Client: The target is a LytTR family DNA-binding domain-containing protein from Imperialibacter.

Target sequence: MDNFIFVKTGKSFVKIDSNDLVVIKGLGNYVQLQTTDCQKHTVYKSLKGVIEKLPDDFMRVHNSYIVNIRHIDKVEDNHVFIAGEKISVSSNYRQCLLERIEQHQL

Starting minibinder: NLFLKELRRRIENDEGLDKVFSLIFYYEDYLEQKGGSEKVKEDLKTIEELKGLLAKKFIEQQEEEEKKKHQ

Predicted structure:
Amino acid sequence: MDNFIFVKTGKSFVKIDSNDLVVIKGLGNYVQLQTTDCQKHTVYKSLKGVIEKLPDDFMRVHNSYIVNIRHIDKVEDNHVFIAGEKISVSSNYRQCLLERIEQHQL
Amino acid sequence: NLFLKELRRRIENDEGLDKVFSLIFYYEDYLEQKGGSEKVKEDLKTIEELKGLLAKKFIEQQEEEEKKKHQ
Repeated sequence: MDNFIFVKTGKSFVKIDSNDLVVIKGLGNYVQLQTTDCQKHTVYKSLKGVIEKLPDDFMRVHNSYIVNIRHIDKVEDNHVFIAGEKISVSSNYRQCLLERIEQHQL
Repeated sequence: NLFLKELRRRIENDEGLDKVFSLIFYYEDYLEQKGGSEKVKEDLKTIEELKGLLAKKFIEQQEEEEKKKHQ
């Protein structure tokens, strides 16, 4: 479980703190990482490959989406509201998300 | 499919790629809810092709931005 990752951009490696990652979107054989500063990084990895390197705060909510639960603003009607986006939660992931929310419920 | 044909055109011409990204995922969700016809399967295959094209465009942009930072 890493608190940070490196992504390669051209000839550089960019260090990304996992707390700064907000949403990860699948894009064919690539993923796009979106950070709190609204930067986007496209890398050749699968969603499974990325989530294995990240803390437990990252949850898959859709075949094409991983969200950082620390950045979720609201969950309503099987949608996650995060970083100004409304992301549909697929039926396969709804129970896991609800259980995680209940762990933090007052 | 005219909608997917338009999205391909926008990707090839670098027209609003962030919006195309959003539209591709929205339409994929719609098709997955409709389920199993041959037309839906064909359209989902096209969507996977468009995701690949879009990823390559984002990689090109990312490499160009990195190149500028080191000039």

Consultant: All structures and binding effects here are model predictions, so experiments might show something different.

Client: If p.Lys56Pro/p.Gln62Glu were made, would binding to the target suffer?

Consultant: No, predicted binding improves, and this becomes the working design. Both positions lie in the binder's third helix. Gln62 touches target Thr9 and hydrogen-bonds to the backbone of target Thr42. Glu62 keeps that bond, adds another to Thr42 and settles against target Lys40 and His41, where the lysine may favor its negative charge. Position 56 has no steady contact before or after, though the proline could still contribute by reshaping the helix.

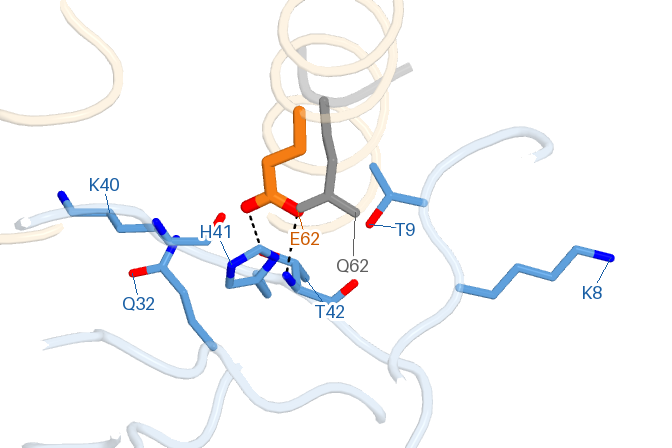
The p.Gln62Glu site near target Thr9, Lys40, His41 and Thr42, with the old side chain gray, the new one orange and target residues blue. Here and below, any dashes link polar atoms that lie close in one sampled model; the description keeps to bonds found in a majority of the models.

Client: Is the binder improved by p.Ala55Asn/p.Ile59Val?

Consultant: It appears not; predicted binding is far worse, and the variant cannot be placed reliably on the target. In the working design, Ala55 rests against target Leu27 and Tyr30, and Ile59 against target Tyr30 and Thr42. Asparagine may crowd that patch, or valine may cover too little of it.

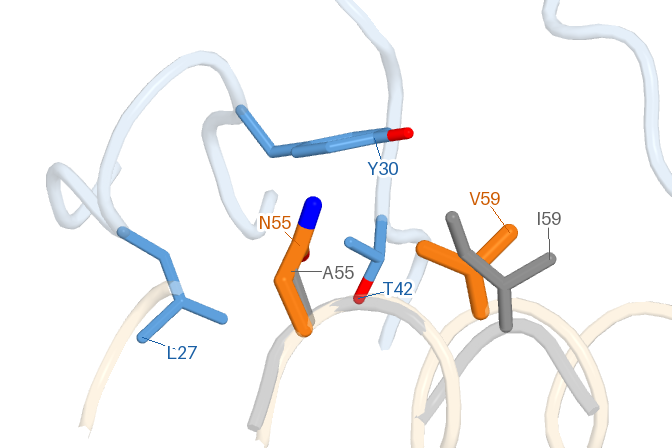
The p.Ala55Asn/p.Ile59Val variant laid onto the working design's pose, beside target Leu27, Tyr30 and Thr42.

Client: Would p.Glu48Ala/p.Glu62Val be a gain or a loss for binding?

Consultant: A large predicted loss. Binder Glu48 only grazes target Gly28, so position 62 is the likelier cause. Valine's side chain cannot hydrogen-bond, and it meets target Thr9 in place of Lys40, His41 and Thr42. The salt bridge from binder Asp18 to target Lys40 also goes.

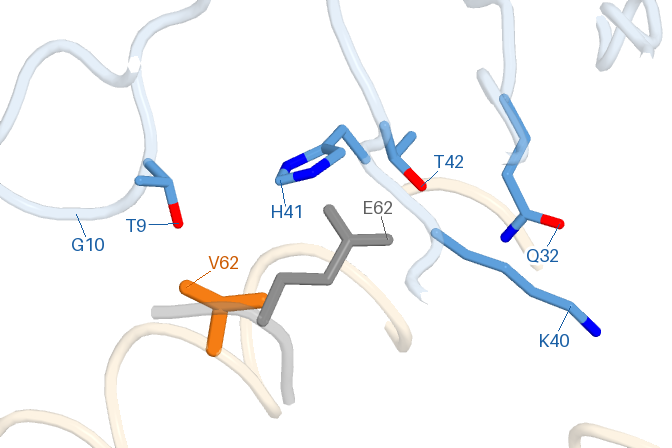
The p.Glu62Val site with target Thr9, Lys40, His41 and Thr42.

Client: True or false: p.Glu28Leu/p.Ala55His would boost affinity.

Consultant: False; predicted affinity drops sharply, with no trustworthy binding arrangement. Glu28, in the binder's second helix, can hydrogen-bond to target Ser64, which a leucine side chain cannot do. Histidine is also much bulkier than Ala55 and may not fit against target Leu27 and Tyr30.

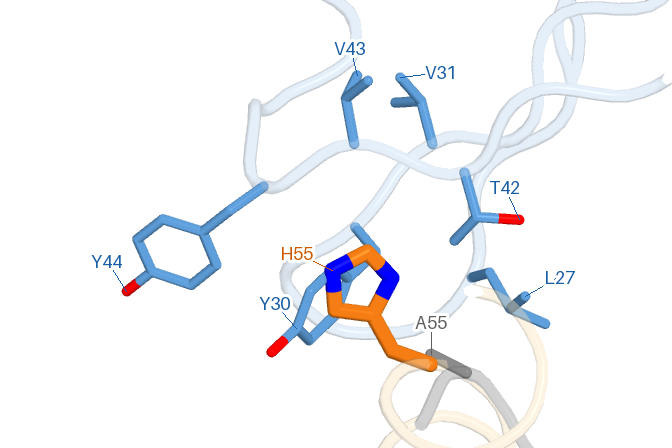
The p.Ala55His site, with the variant laid onto the working design's pose, near target Leu27, Tyr30 and Thr42.

Client: Would binding suffer with p.Phe25Tyr/p.Phe58Asn?

Consultant: Yes, badly in the prediction, which yields no convincing complex. Binder Phe25, in the second helix, lies against target Lys25, Ser64 and Tyr65, while binder Phe58 covers target Leu27. Both substitutions put polar groups where nonpolar rings make contact, which may be costly, but their effects cannot be separated.

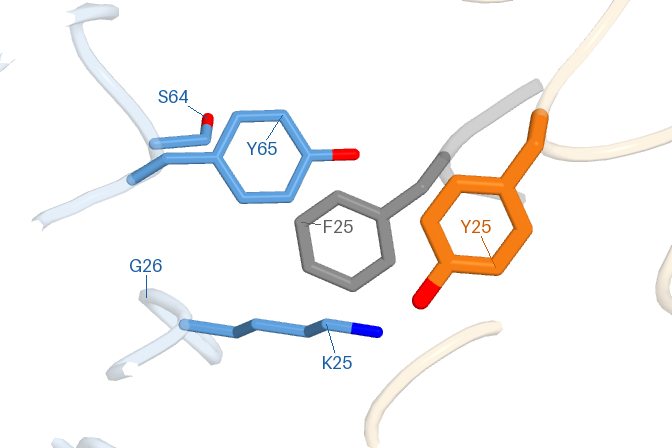
The p.Phe25Tyr site, with the variant laid onto the working design's pose, near target Lys25, Ser64 and Tyr65.

Client: Does p.Phe21Glu/p.Glu62Tyr improve the binder?

Consultant: It appears not; predicted binding worsens. Phe21, in the binder's second helix, covers target Lys25, Leu27 and Gln32. Glu21 instead hydrogen-bonds to Gln32 and forms a salt bridge with target Lys40. Binder Tyr62 bonds to target Thr9 and abandons Thr42. The new polar contacts apparently do not repay what is given up.

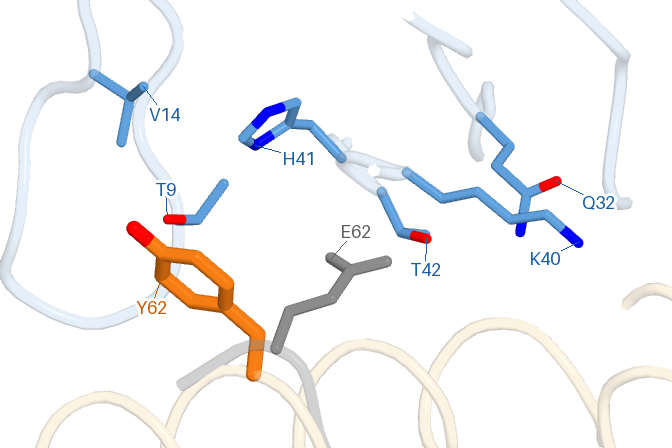
The p.Glu62Tyr site with target Thr9, Lys40, His41 and Thr42.

Client: Is p.Asp29Thr/p.Ala55Pro a gain or a loss?

Consultant: A heavy predicted loss, and how the variant would sit is uncertain. Binder Asp29, in the second helix, only brushes target His62 and Ser88. Proline at 55 removes a backbone hydrogen-bond donor and, next to binder Pro56, may distort the helix where it meets target Leu27 and Tyr30.

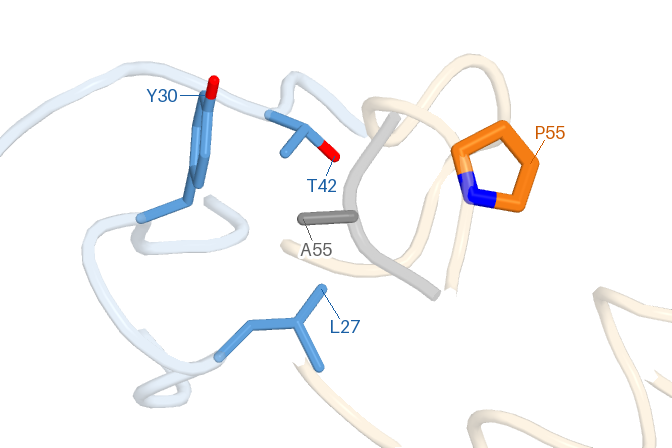
The p.Ala55Pro site, with the variant laid onto the working design's pose, beside target Leu27, Tyr30 and Thr42.

Client: True or false: p.Glu32Ser/p.Lys51Asn would raise affinity.

Consultant: False; computed affinity goes down. Glu32, in the binder's second helix, hydrogen-bonds to target His62, and Lys51, in the third, to target Ser64. Both replacements are shorter and lose those bonds, plausibly for lack of reach, although Asn51 still touches target Leu27.

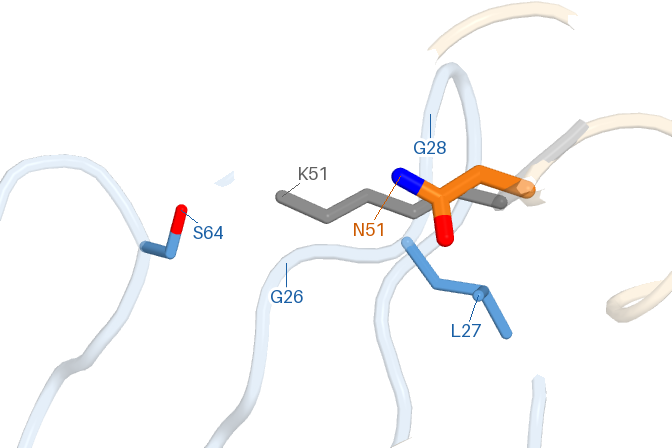
The p.Lys51Asn site with target Leu27 and Ser64.

Client: If p.Ala55Val/p.Ile59Thr were made, would binding suffer?

Consultant: Yes, it is expected to suffer greatly. Binder Val55 still meets target Leu27 and Tyr30, but Thr59 keeps only target Thr42 and lets go of Tyr30. The binder's hydrogen bonds to target His62 and Ser64 vanish too. One reading is that extra bulk at 55 shifts the binder, which would fit the asparagine and histidine results.

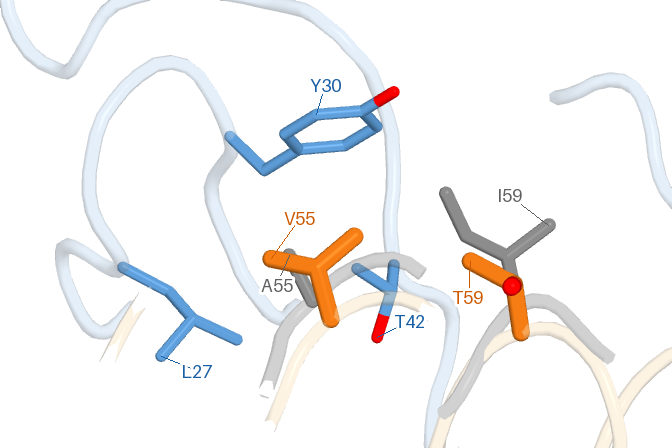
The p.Ala55Val/p.Ile59Thr sites with target Leu27, Tyr30 and Thr42.

Client: Is the binder improved by p.Glu62Ala/p.Lys69Pro?

Consultant: It appears not; modelled binding is much weaker. Alanine keeps none of Glu62's contacts with target Lys40, His41 and Thr42, and neighboring binder Glu63 leaves target Thr9 and Gly10. Binder Lys69 only skims target Gln39, though a proline there could also fray the end of the helix.

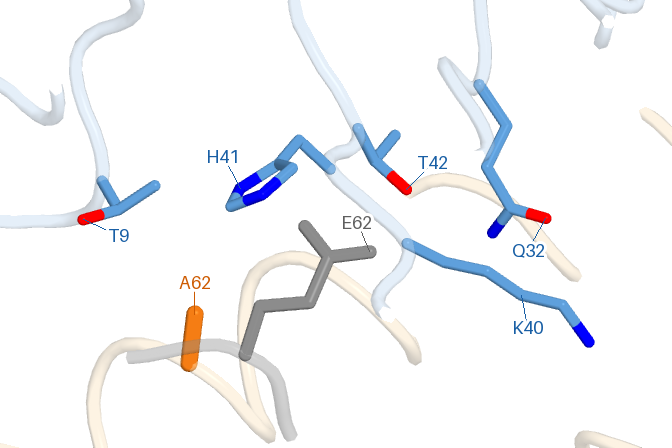
The p.Glu62Ala site with target Thr9, Lys40, His41 and Thr42.

Client: Would p.Glu62Asp/p.Glu63Asp be a gain or a loss?

Consultant: A large loss in the prediction, although both charges are preserved. Binder Asp62 gives up the bonds to target Thr42 and merely grazes target Gly10. Asp63 swaps contact with target Thr9 and Gly10 for a bond to the Gly10 backbone, while binder Leu54 and Phe58 leave target Leu27. Charge alone seems insufficient without glutamate's length.

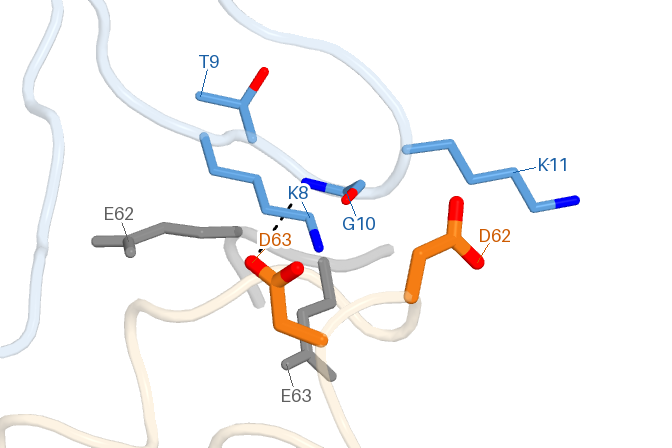
The p.Glu62Asp/p.Glu63Asp sites, with the old binder laid onto the new pose, near target Thr9 and Gly10.

Client: True or false: p.Asp29Ser/p.Glu62Thr would boost affinity.

Consultant: False; predicted affinity falls steeply, and no dependable placement emerges. Binder Asp29 has little contact to lose here. Threonine at 62 can hydrogen-bond, but it is uncharged and probably too short to engage target Thr42 as glutamate does.

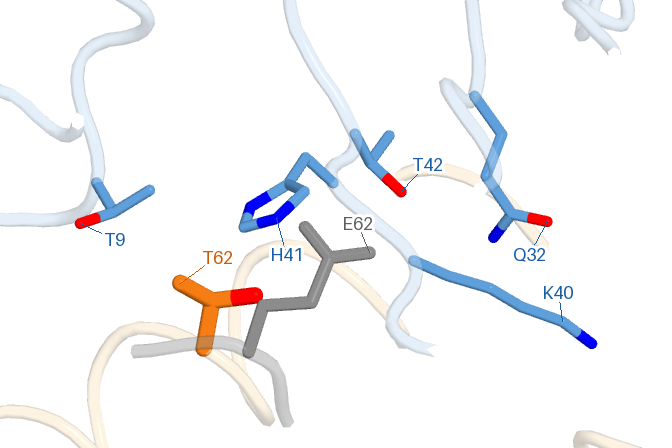
The p.Glu62Thr site with target Thr9, Lys40, His41 and Thr42.

Client: Would binding suffer with p.Glu32Tyr/p.Lys51Arg?

Consultant: No, it is predicted to hold about steady, and the working design stays as it is. Binder Tyr32 loses the bond to target His62, and Arg51 loses the one to target Ser64 while still touching Leu27. The serine and asparagine pair loses those same bonds and fares worse, so the bonds alone explain little. A long, positive side chain at 51 may matter more.

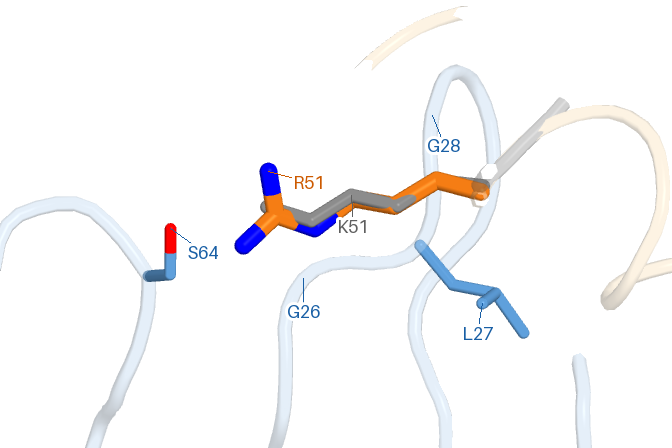
The p.Lys51Arg site with target Leu27 and Ser64.

Client: Does p.Ala55Gly/p.Phe58Leu improve the binder?

Consultant: It appears so; predicted binding strengthens, and both substitutions enter the working design. Gly55 only brushes target Leu27 and Tyr30, and Leu58 contacts target Thr42 where the phenylalanine met Leu27. Binder Pro56 now reaches target Tyr30 and Phe25 gains Leu27, though some contacts go, including binder Asp18's salt bridge. Smaller residues may let the helix sit closer, but neither substitution can be credited alone.

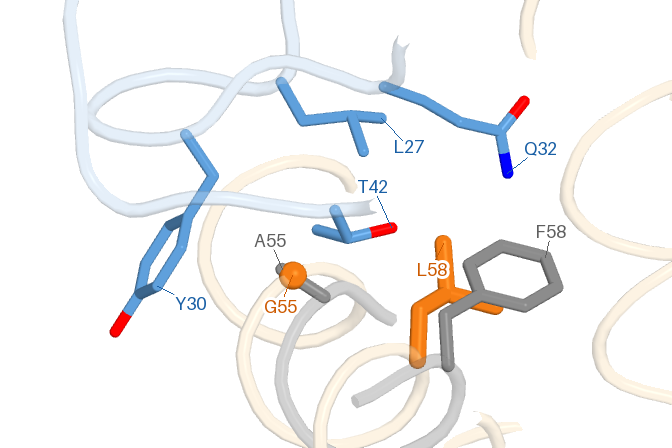
The p.Ala55Gly/p.Phe58Leu sites with target Leu27, Tyr30, Gln32 and Thr42.

Client: Is p.Ile59Gln/p.Lys69Met a gain or a loss?

Consultant: A predicted gain, and the pair is carried forward. Binder Gln59 keeps isoleucine's contacts with target Tyr30 and Thr42 and adds a hydrogen bond to the Thr42 backbone. An amide plausibly suits a strand with backbone groups free to bond. Binder Asp29 also picks up a bond to target His79, while Met69 makes no lasting contact.

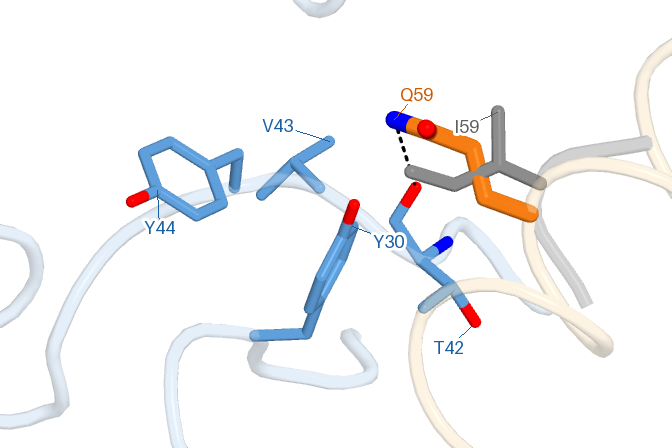
The p.Ile59Gln site with target Tyr30, Thr42, Val43 and Tyr44.

Client: True or false: p.Lys45Ala/p.Lys51Ala would raise affinity.

Consultant: False; expected affinity goes down a long way. Binder position 45 has no steady target contact either way. Ala51 still touches target Leu27 but loses the bond to Ser64, and binder Phe25 slips off Leu27. Since arginine is tolerated without that bond, lost length or positive charge may be the larger cost.

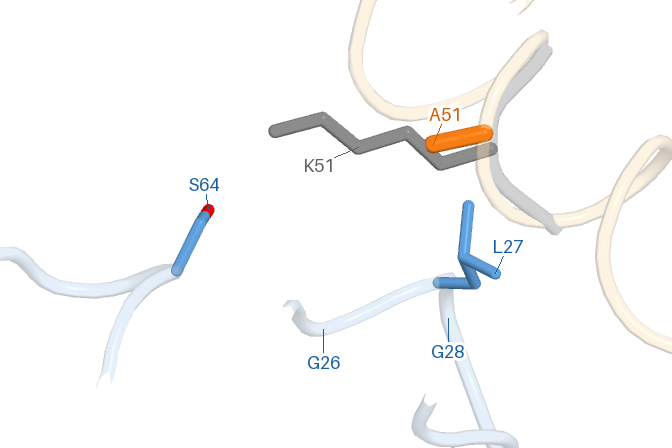
The p.Lys51Ala site with target Leu27 and Ser64.

Client: If p.Leu54Ile/p.Leu58Val were made, would binding suffer?

Consultant: No, the prediction is roughly unchanged, and the pair is not adopted. Binder position 54 only grazes target Leu27 with either side chain. Val58 has a lighter touch on target Thr42 than leucine, while binder Glu62 gains a bond to target Gln32 and contact with Lys40, which may compensate.

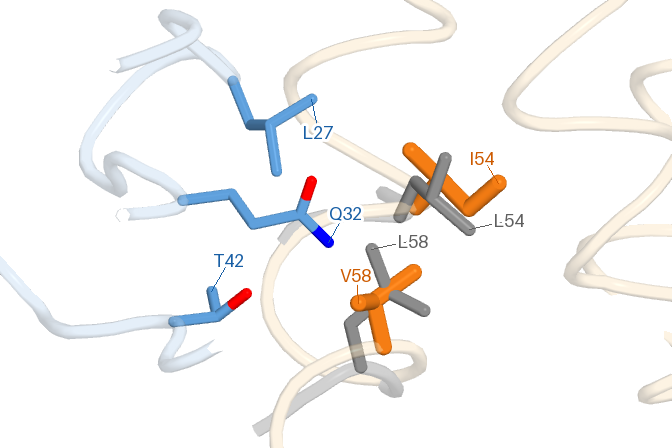
The p.Leu54Ile/p.Leu58Val sites with target Leu27, Gln32 and Thr42.

Client: Is the binder improved by p.Ile24Leu/p.Gly52Asp?

Consultant: It appears not; computed binding worsens. Binder position 24 stays out of steady contact. Gly52 skims target Leu27 and Gly28, whereas Asp52 skims Gly28 and Asn29, and binder Asp29 loses its bond to target His79. A charged side chain may be awkward so near the target's loop, but these light contacts do not settle the cause.

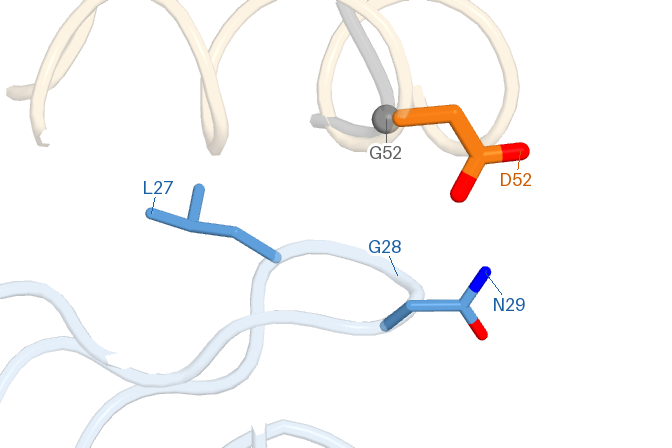
The p.Gly52Asp site with target Leu27, Gly28 and Asn29.

Client: Would p.Gln33Glu/p.Gln59Ile be a gain or a loss?

Consultant: A predicted loss. Isoleucine at 59 still meets target Tyr30 and Thr42 but cannot keep the backbone bond. Binder position 33 loses its faint contact with target His79, and Asp29 its bond there, although binder Glu28 bonds to target Ser64. This supports glutamine at 59 without isolating it.

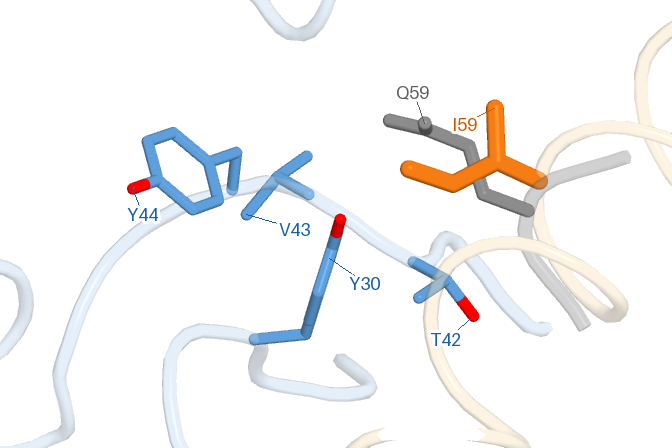
The p.Gln59Ile site with target Tyr30, Thr42, Val43 and Tyr44.

Client: Which design comes out best overall?

Consultant: The working design carrying p.Lys56Pro/p.Gln62Glu, p.Ala55Gly/p.Phe58Leu and p.Ile59Gln/p.Lys69Met. It is predicted to bind far better than the starting binder, with a confidently modelled interface.

Final sequence: NLFLKELRRRIENDEGLDKVFSLIFYYEDYLEQKGGSEKVKEDLKTIEELKGLLGPKLQEQEEEEEKKMHQ

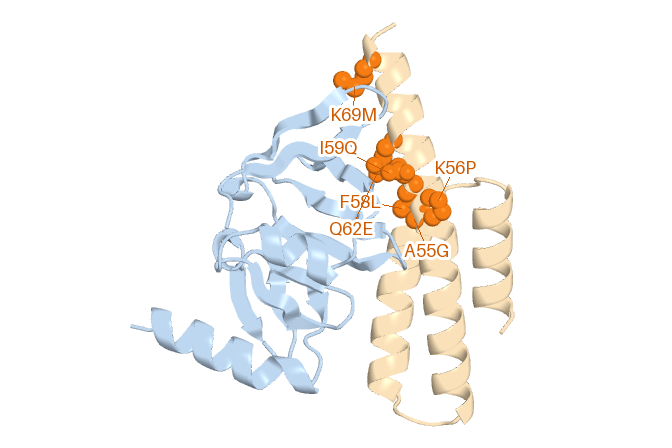
The whole final complex, with the target pale blue, the binder pale orange and side chains that differ from the start as orange spheres.

Client: So what does this target want from a binder?

Consultant: The predictions favor long polar side chains around target Thr42, with binder Gln59 and Glu62 both bonding to its backbone. They favor very little bulk at binder position 55, with glycine there and Pro56 against target Tyr30, and a modest nonpolar residue at 58, leucine or valine. Binder Phe21 and Phe25 provide nonpolar cover for target Lys25 and Leu27, and a long, positive residue at 51 suits the surface by target Leu27 and Ser64. Binder Asp29 and Glu32 add bonds to target His79 and His62, though the latter looks dispensable.

Because the substitutions come in pairs, each preference is an inference. The predictions argue most consistently against anything larger than alanine at binder position 55 and against trading Glu62 for a shorter or aromatic residue. They also disfavor shortening Lys51, adding aspartate at 52, or making the nonpolar contacts at 21, 25 and 58 more polar.